User: Here is a nanobody and its target, a plant ELMO domain-containing protein, or possibly one domain of it.

Target: MRLLLKQVGDRATWEYPFAVAGINVSFMLIQMLDLCSAKPRCLPGINFVKLLAEDEDAFDVLYCIAFAMMDAQWLAMHASYMDFNDVLQVTRLQLERELSLEDINRMTDLPAYNLV

Starting nanobody: DVQLVESGGGSVQAGGSLRLSCAASGKTDDIWLMGWFRQAPGKEREGVAAGLRVVPRTYYADSVKGRFTVSLDNAENTVYLQMNSLKPEDTALYYCAAAELDDDRNIVTEEDLYWGQGTQVTVSS

In silico complex, binder last:
């Protein structure tokens, strides 16, 4: 079953503006994974390229996971739009930790996969 | 260092179609996102659609989903907006926008974008 079907629920329609949320989640992922370089030089990026080689939807899955993580943090912190960058950076740190784990061979091996 | 030039705007009756184009020139190597914003008279500028250069991901405002399609031609540094089933509410000045990768920032705002001069789209009933 595709993760995108799970995302169709209430979490897929966050209240903050399109350009701020979607663009900045993608910016964070591209930056964290070093995707504009010919080869990522960081461990999360190196591991993600391996995941992408096995699953063409890996970036979309990671994007959905990132939003699920941010939504949980947003609710727990009672965040406002002023906290968006803080929530984004906490999410980045969590994803970096998970993508640095040794036994990640598929997107389903990420602990945060259970959020989507 | 990046210049954006829009084209393809014009007038069309409701239900019609238009295709906008935007070519980027200059130092485009670090451009990671290209997209479209619009501003109707008396309204705030709003995001319409965007595409990523490095992965096949696109974003759409809810008001245009299913009607508009954004696409990129990375070889030509060009972004397109195919607008179908146009409504009078789509009347606006449409701006091309692009984002440059900058490792020194954690967040991108509209102030960080390169902007075109805009192309007018007018939809009559």
């Amino acid at each position: 079953m595709r993760l995108l079907l799970k995302q169709v629920g209430d979490r897929a329609t966050w209240e903050y503006p399109f350009a701020v949320a979607g663009i900045n989640v993608s910016f964070m992922l591209i930056q964290m994974l070093d995707l504009c370089s010919a080869k990522p030089r960081c461990l999360p990026g190196i591991n993600f390229v391996k995941l992408l080689a096995e699953d063409e939807d890996a970036f979309d899955v990671l994007y959905c996971i990132a939003f699920a993580m941010m939504d949980a943090q947003w609710l727990a912190m009672h965040a406002s739009y002023m906290d968006f960058n803080d929530v984004l950076q906490v999410t980045r740190l969590q994803l970096e930790r998970e993508l640095s784990l040794e036994d990640i061979n598929r997107m389903t091996d990420l602990p945060a996969y259970n959020l989507v | 260092d990046v210049q954006l030039v829009e084209s393809g705007g014009g007038s069309v009756q409701a239900g019609g179609s238009l295709r906008l184009s935007c070519a980027a020139s200059g130092k485009t190597d670090d451009i990671w996102l290209m997209g479209w914003f619009r501003q109707a008279p008396g309204k705030e500028r709003e995001g319409v659609a965007a595409g990523l250069r490095v992965v096949p991901r696109t974003y759409y405002a809810d008001s245009v989903k299913g009607r508009f399609t954004v696409s990129l031609d990375n070889a030509e540094n060009t972004v397109y907006l195919q607008m179908n089933s146009l409504k009078p509410e789509d009347t606006a000045l449409y701006y091309c926008a692009a984002a440059e990768l900058d490792d020194d920032r954690n967040i991108v705002t509209e102030e960080d974008l390169y902007w075109g001069q805009g192309t007018q789209v007018t939809v009559s009933s």

How does the design sit?

Reply: Every structure and outcome here is a computed prediction, and none comes from an assay. Numbering runs sequentially along each chain, without an antibody scheme.

The nanobody covers a largely helical surface. From CDR1, W32 lies against target I23, S26, F27 and I30. In CDR2, L52 and V54 reach target I30, R57 forms a salt bridge with target D60, and Y59 hydrogen-bonds to target G22 and S26. CDR3 gathers around target F27 and extends to target F84 and Q89. This design is the first reference, and a variant that outperforms the reference replaces it.

User: What happens with W32Y and Y59W?

Reply: The pair underperforms in silico. No reliable pose emerges, so the new contacts are unknown. Tyrosine offers less surface than binder W32 for target I23, S26, F27 and I30, while tryptophan at binder 59 adds bulk and removes the hydroxyl near target G22 and S26. Either could be responsible.

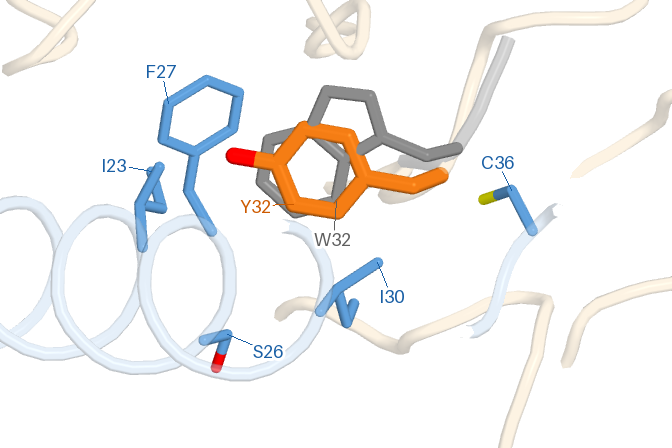
Binder W32Y beside target I23, S26, F27 and I30, with the old side chain in gray, the new one in orange and target residues in blue. Here and below, any dashes link polar atoms that lie close in one sampled model; some don't hold up in repeat predictions, and the text doesn't count them.

User: And L33Y with R105K?

Reply: Both are predicted to be tolerated, with no gain, so the reference stays. In CDR1, tyrosine meets target I23 as leucine does. In CDR3, lysine keeps the contact with target F27 and the hydrogen bond to target Q31. That bond comes from the binder's backbone, which probably explains why it survives the swap.

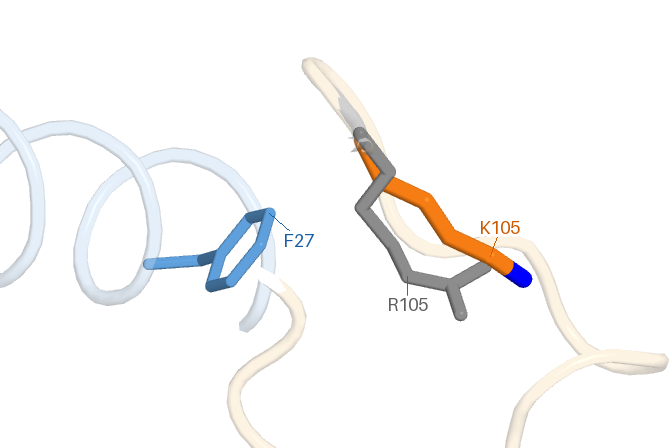
Binder R105K next to target F27.

User: What does I107Q do?

Reply: It is neutral by the score and is not kept. Binder I107 rests against target N24 and F84, whereas glutamine only grazes these and target F27 and N85. Binder L101 meanwhile picks up target I30 and Q31, which may compensate, or position 107 may simply contribute little.

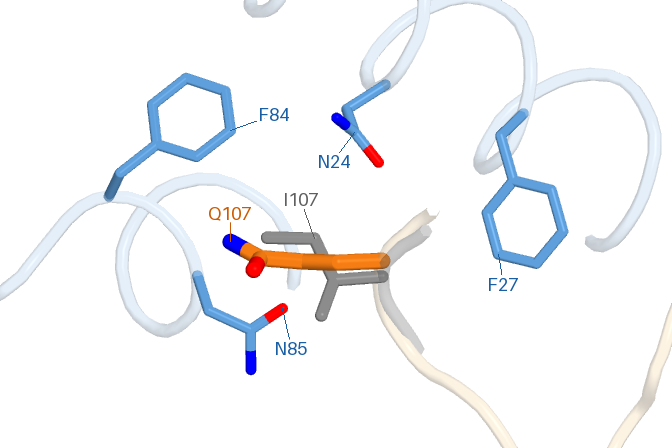
Binder I107Q among target N24, F27, F84 and N85.

User: How about P56S and Y59F in CDR2?

Reply: This variant is predicted to stabilize the complex and becomes the reference. Neither proline nor serine at binder 56 has a steady target contact. Binder F59 gives up the tyrosine's hydrogen bonds and settles against target F18, A19, G22 and I23. A plain aromatic ring may suit that nonpolar patch better, although replacing proline could also help by relaxing the loop.

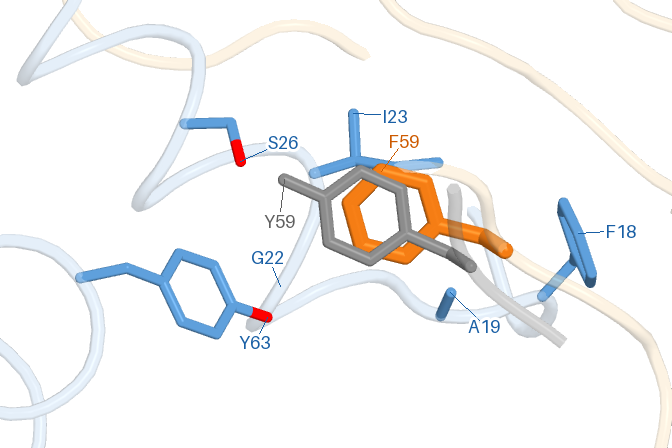
Binder Y59F with target F18, A19, G22, I23, S26 and Y63.

User: What about V55A alone?

Reply: It outperforms in silico and is carried forward. Alanine touches the target's F59, as valine does, and binder L101 gains target I30. A methyl group seems sufficient here, and the smaller side chain may let the loops seat more comfortably, though the contacts do not settle the reason.

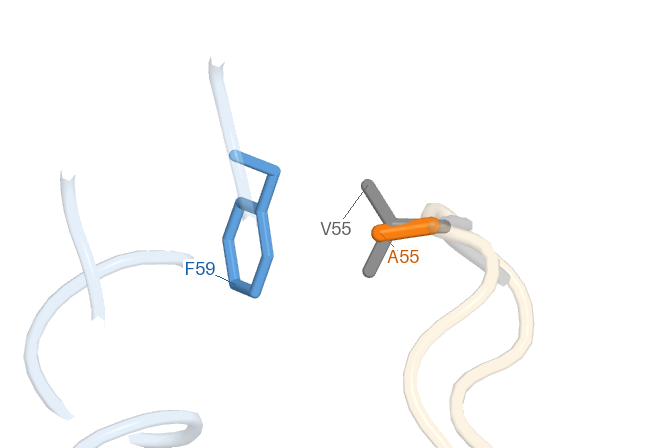
Binder V55A beside the target's F59.

User: What if V54L is combined with F59Y?

Reply: That is a large predicted loss. Binder L54 reaches the same target residues as valine, I30, L35 and C36, but neighboring binder L52 loses target I30. Binder Y59 restores the hydrogen bonds to target S26 and the backbone of G22. Leucine may crowd the loop, or the hydroxyl may not repay the cost of shedding water. Extra hydrogen bonds do not guarantee a better prediction.

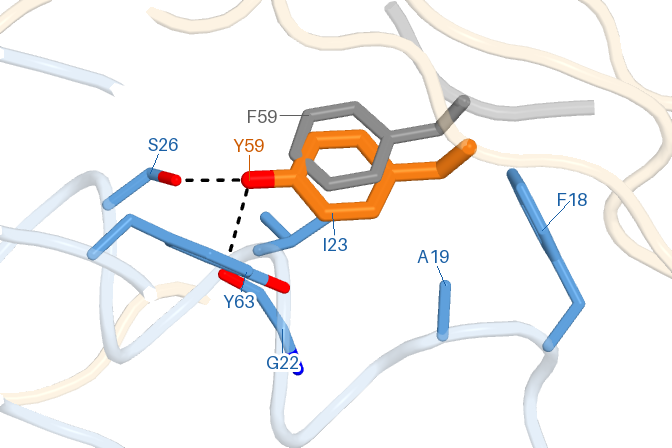
Binder F59Y near target F18, A19, G22, I23, S26 and Y63.

User: How do D29R and N106Q fare?

Reply: Together they are predicted to be advantageous, and both enter the reference. In CDR1, position 29 only brushes target C36 before and after its charge is reversed. In CDR3, Q106 keeps the contact with target Q89 and adds a hydrogen bond to target N85, plausibly because glutamine reaches one carbon further. That is the more visible explanation, but the charge change may also contribute.

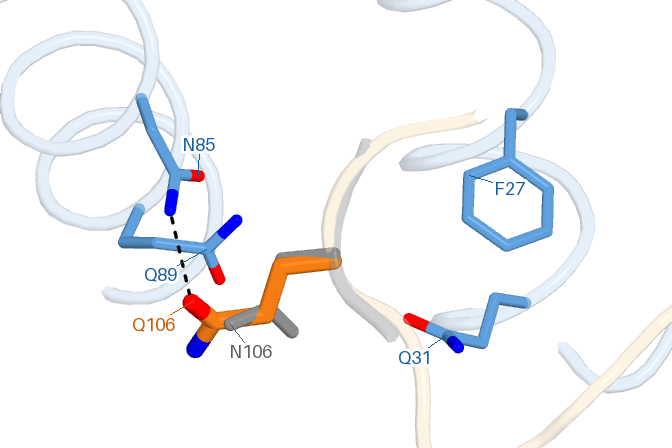
Binder N106Q with target F27, Q31, N85 and Q89.

User: What comes of I31Q and L101Y?

Reply: They are predicted to destabilize the complex severely. Binder position 31 loses its faint contact with target C36. Binder L101 spans target F27, I30, Q31 and C36, but tyrosine keeps only F27 and Q31. The pose shifts, and binder W32 leaves target I23 and S26. The rigid ring may fit poorly where leucine nestles, though I31Q could share the blame.

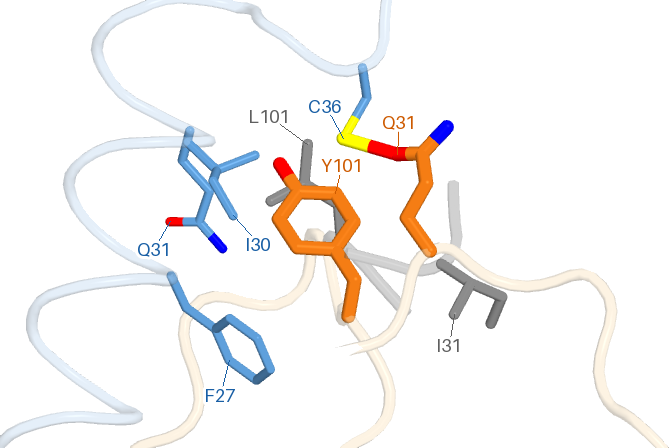
Binder L101Y and I31Q near target F27, I30, Q31 and C36.

User: And R57N with F59M?

Reply: This variant is far inferior by the score. Binder N57 replaces the salt bridge to target D60 with a hydrogen bond and loses target Y63. Binder M59 still meets target F18, G22 and Y63, but not A19 or I23. Both the lost charge pairing and the lost flat ring are plausible costs.

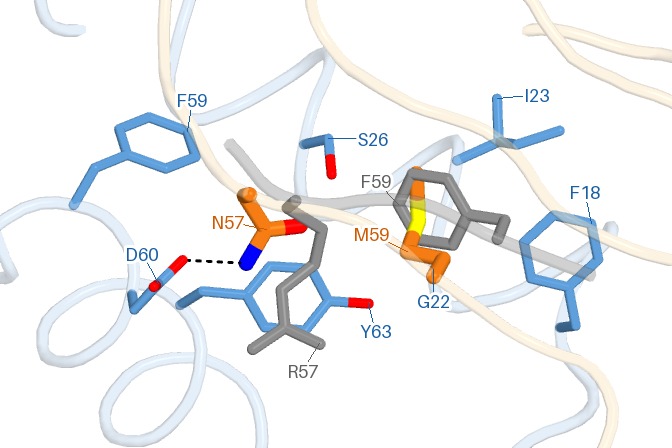
Binder F59M and R57N with target F18, G22, I23, F59, D60 and Y63.

User: What about phenylalanine at two sites, W32F and L101F?

Reply: The pair is predicted to be highly damaging. Binder F32 holds target F27 and I30 but lacks tryptophan's reach to I23 and S26. Binder F101 retains leucine's partners, yet the pose shifts and binder F59 loses target F18 and A19. Both variants with a ring at 101 move the pose, which suggests limited room, although each carries a second mutation.

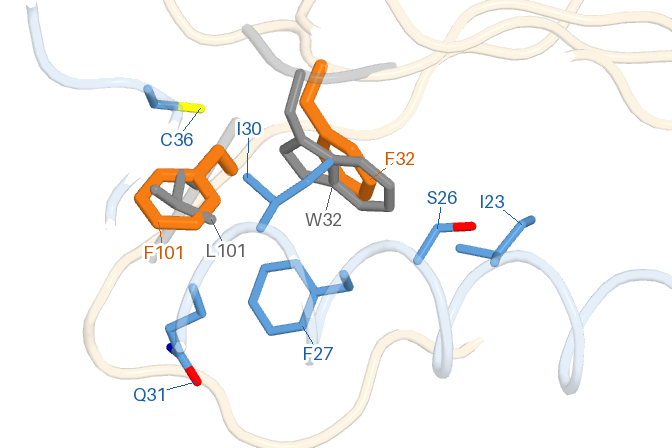
Binder L101F and W32F against target I23, S26, F27, I30, Q31 and C36.

User: How does L33Y do alongside V108S?

Reply: It underperforms badly in silico, and the complex has no dependable pose. In the reference, binder L33 touches target I23, while V108 lies against target F27 and hydrogen-bonds through its backbone to target N24. Since L33Y is tolerated in an earlier variant, suspicion falls on V108S. Serine could make the same backbone bond but offers little nonpolar surface to the target's ring.

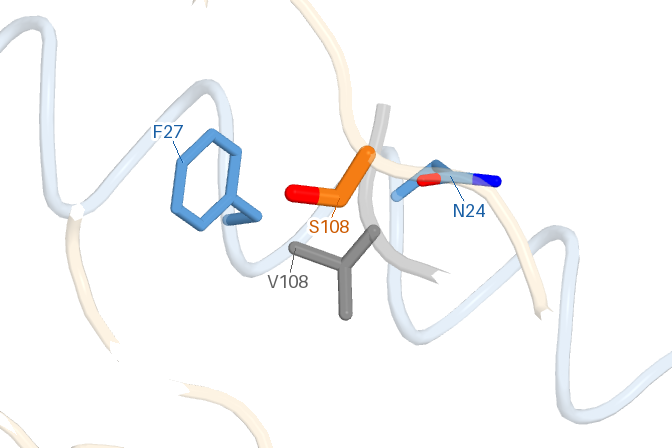
Binder V108S beside target N24 and F27.

User: What happens with F59Y and Q106L?

Reply: The result is a predicted loss. Binder Y59 again hydrogen-bonds to target G22 and S26, while giving up target F18 and A19. Binder L106 cannot hydrogen-bond to target N85 and only skims target F27, L88 and Q89. Both returns to tyrosine fare worse, consistent with a preference for phenylalanine, but neither isolates it.

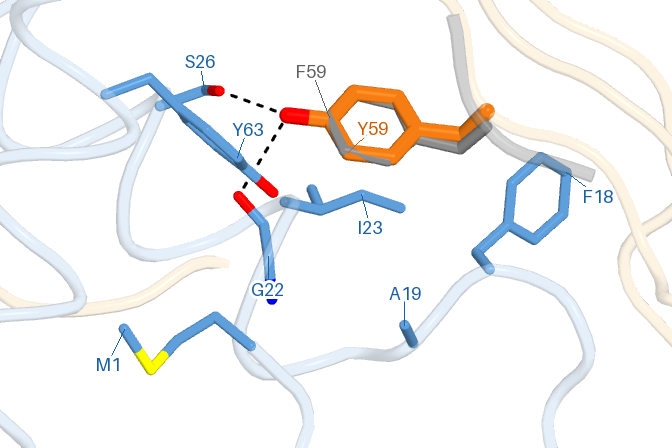
Binder F59Y among target F18, A19, G22, I23, S26 and Y63.

User: And Q106G by itself?

Reply: It is inferior by the score. Glycine loses the hydrogen bond to target N85 and has only faint contact with target Q89. This single mutation supports a real role for binder Q106, probably through its long polar side chain, though glycine may also loosen the loop.

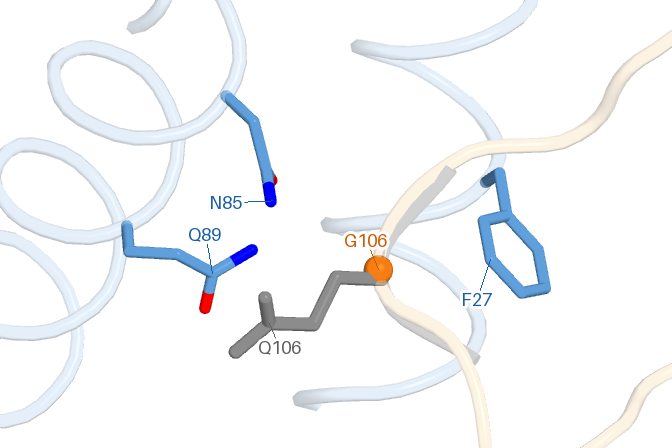
Binder Q106G near target F27, N85 and Q89.

User: What does I107L change?

Reply: It is predicted to be tolerated, with no advantage, so isoleucine stays. Leucine meets the same target residues, N24, F84 and N85. Together with the neutral glutamine variant, this suggests that binder position 107 is forgiving.

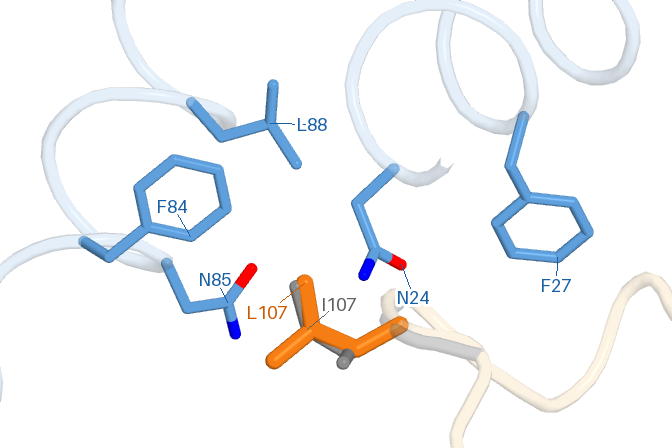
Binder I107L with target N24, F27, F84, N85 and L88.

User: How about A55D and R57N?

Reply: They are predicted to destabilize the complex greatly. Binder D55 still touches the target's F59 but brings a negative charge close to target D60. Binder N57 loses the salt bridge and makes only glancing contact there. Replacing an attraction with a likely repulsion is a reasonable explanation, though the individual costs are unknown.

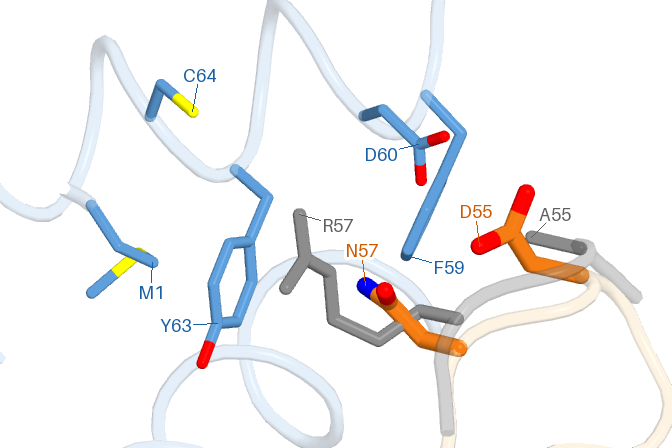
Binder R57N and A55D near target F59, D60, Y63 and C64.

User: And A50L with R57F?

Reply: This pair underperforms in silico. Binder F57 lies against target F59, D60 and Y63 but cannot form a salt bridge. In the same loop, binder 50 trades target F18 for A19 and I23, and binder F59 loses target A19, perhaps through crowding. Every variant lacking R57 fares worse, which points to the charge pair, although each has another mutation.

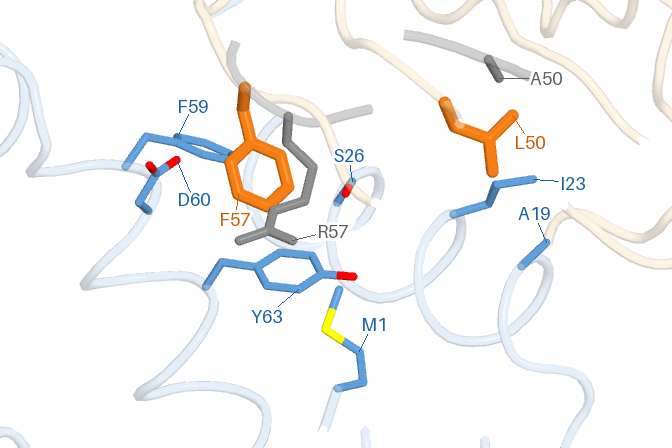
Binder R57F and A50L with target A19, I23, F59, D60 and Y63.

User: What does L52I do?

Reply: It is predicted to be damaging. Binder L52 fits against target S26, I30 and F59, whereas isoleucine loses F59 and only grazes the others. The two side chains have the same size, so shape is the likely cause, as isoleucine branches closer to the backbone.

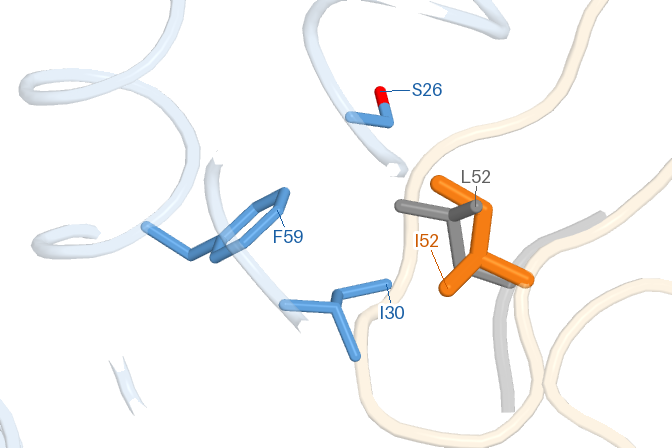
Binder L52I beside target S26, I30 and F59.

User: And L52S?

Reply: Serine brings a large predicted loss. Only a faint contact with target I30 remains, and binder L101 loses target Q31. A small polar group probably leaves this mostly nonpolar site unfilled. With the isoleucine result, that suggests both bulk and shape matter at binder 52.

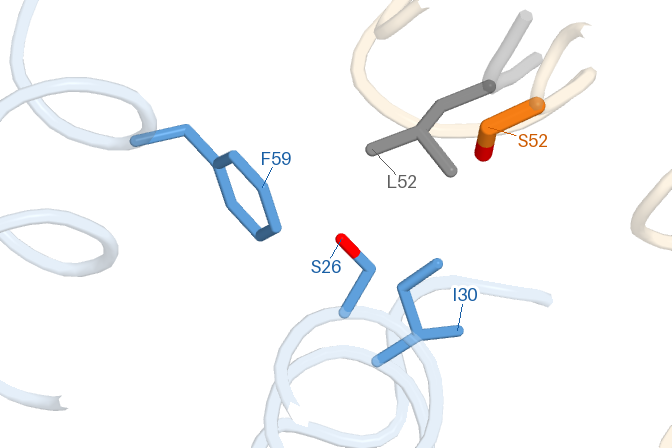
Binder L52S beside target S26, I30 and F59.

User: Which design comes out best overall?

Reply: The one carrying D29R, V55A, P56S, Y59F and N106Q. It is far superior to the start by the score, and its interface is predicted with confidence.

Final nanobody: DVQLVESGGGSVQAGGSLRLSCAASGKTRDIWLMGWFRQAPGKEREGVAAGLRVASRTFYADSVKGRFTVSLDNAENTVYLQMNSLKPEDTALYYCAAAELDDDRQIVTEEDLYWGQGTQVTVSS

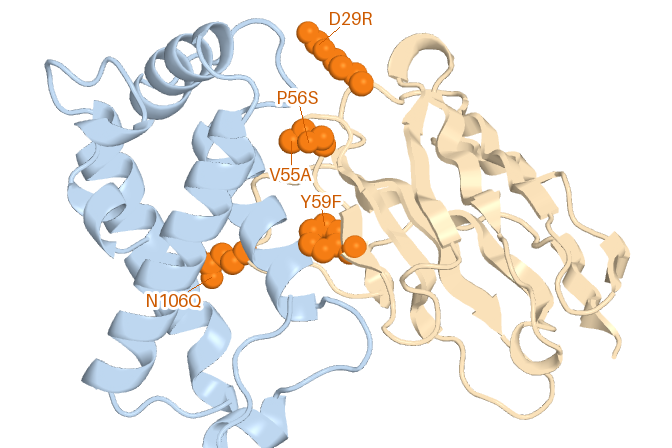
The final complex, with the target in pale blue, the binder in pale orange and side chains that differ from the start as orange spheres.

User: So what does this target want from a binder?

Reply: The predictions favor closely fitted nonpolar side chains around target I23, F27 and I30: tryptophan at binder 32, leucine at 52 and 101, and valine at 108. They also favor phenylalanine at binder 59 against target F18, A19 and G22, and a small alanine at binder 55. Around that core, they favor binder R57 paired with target D60 and binder Q106 reaching target N85. Binder positions 33, 105 and 107 accept the substitutions seen in the neutral variants.

The predictions disfavor rings at binder 101, smaller rings at 32, serine at 52 or 108, isoleucine at 52, and an acidic group near target D60. The evidence is most direct for L52, A55 and Q106, where single mutations isolate the effect. The other preferences are inferred from paired mutations.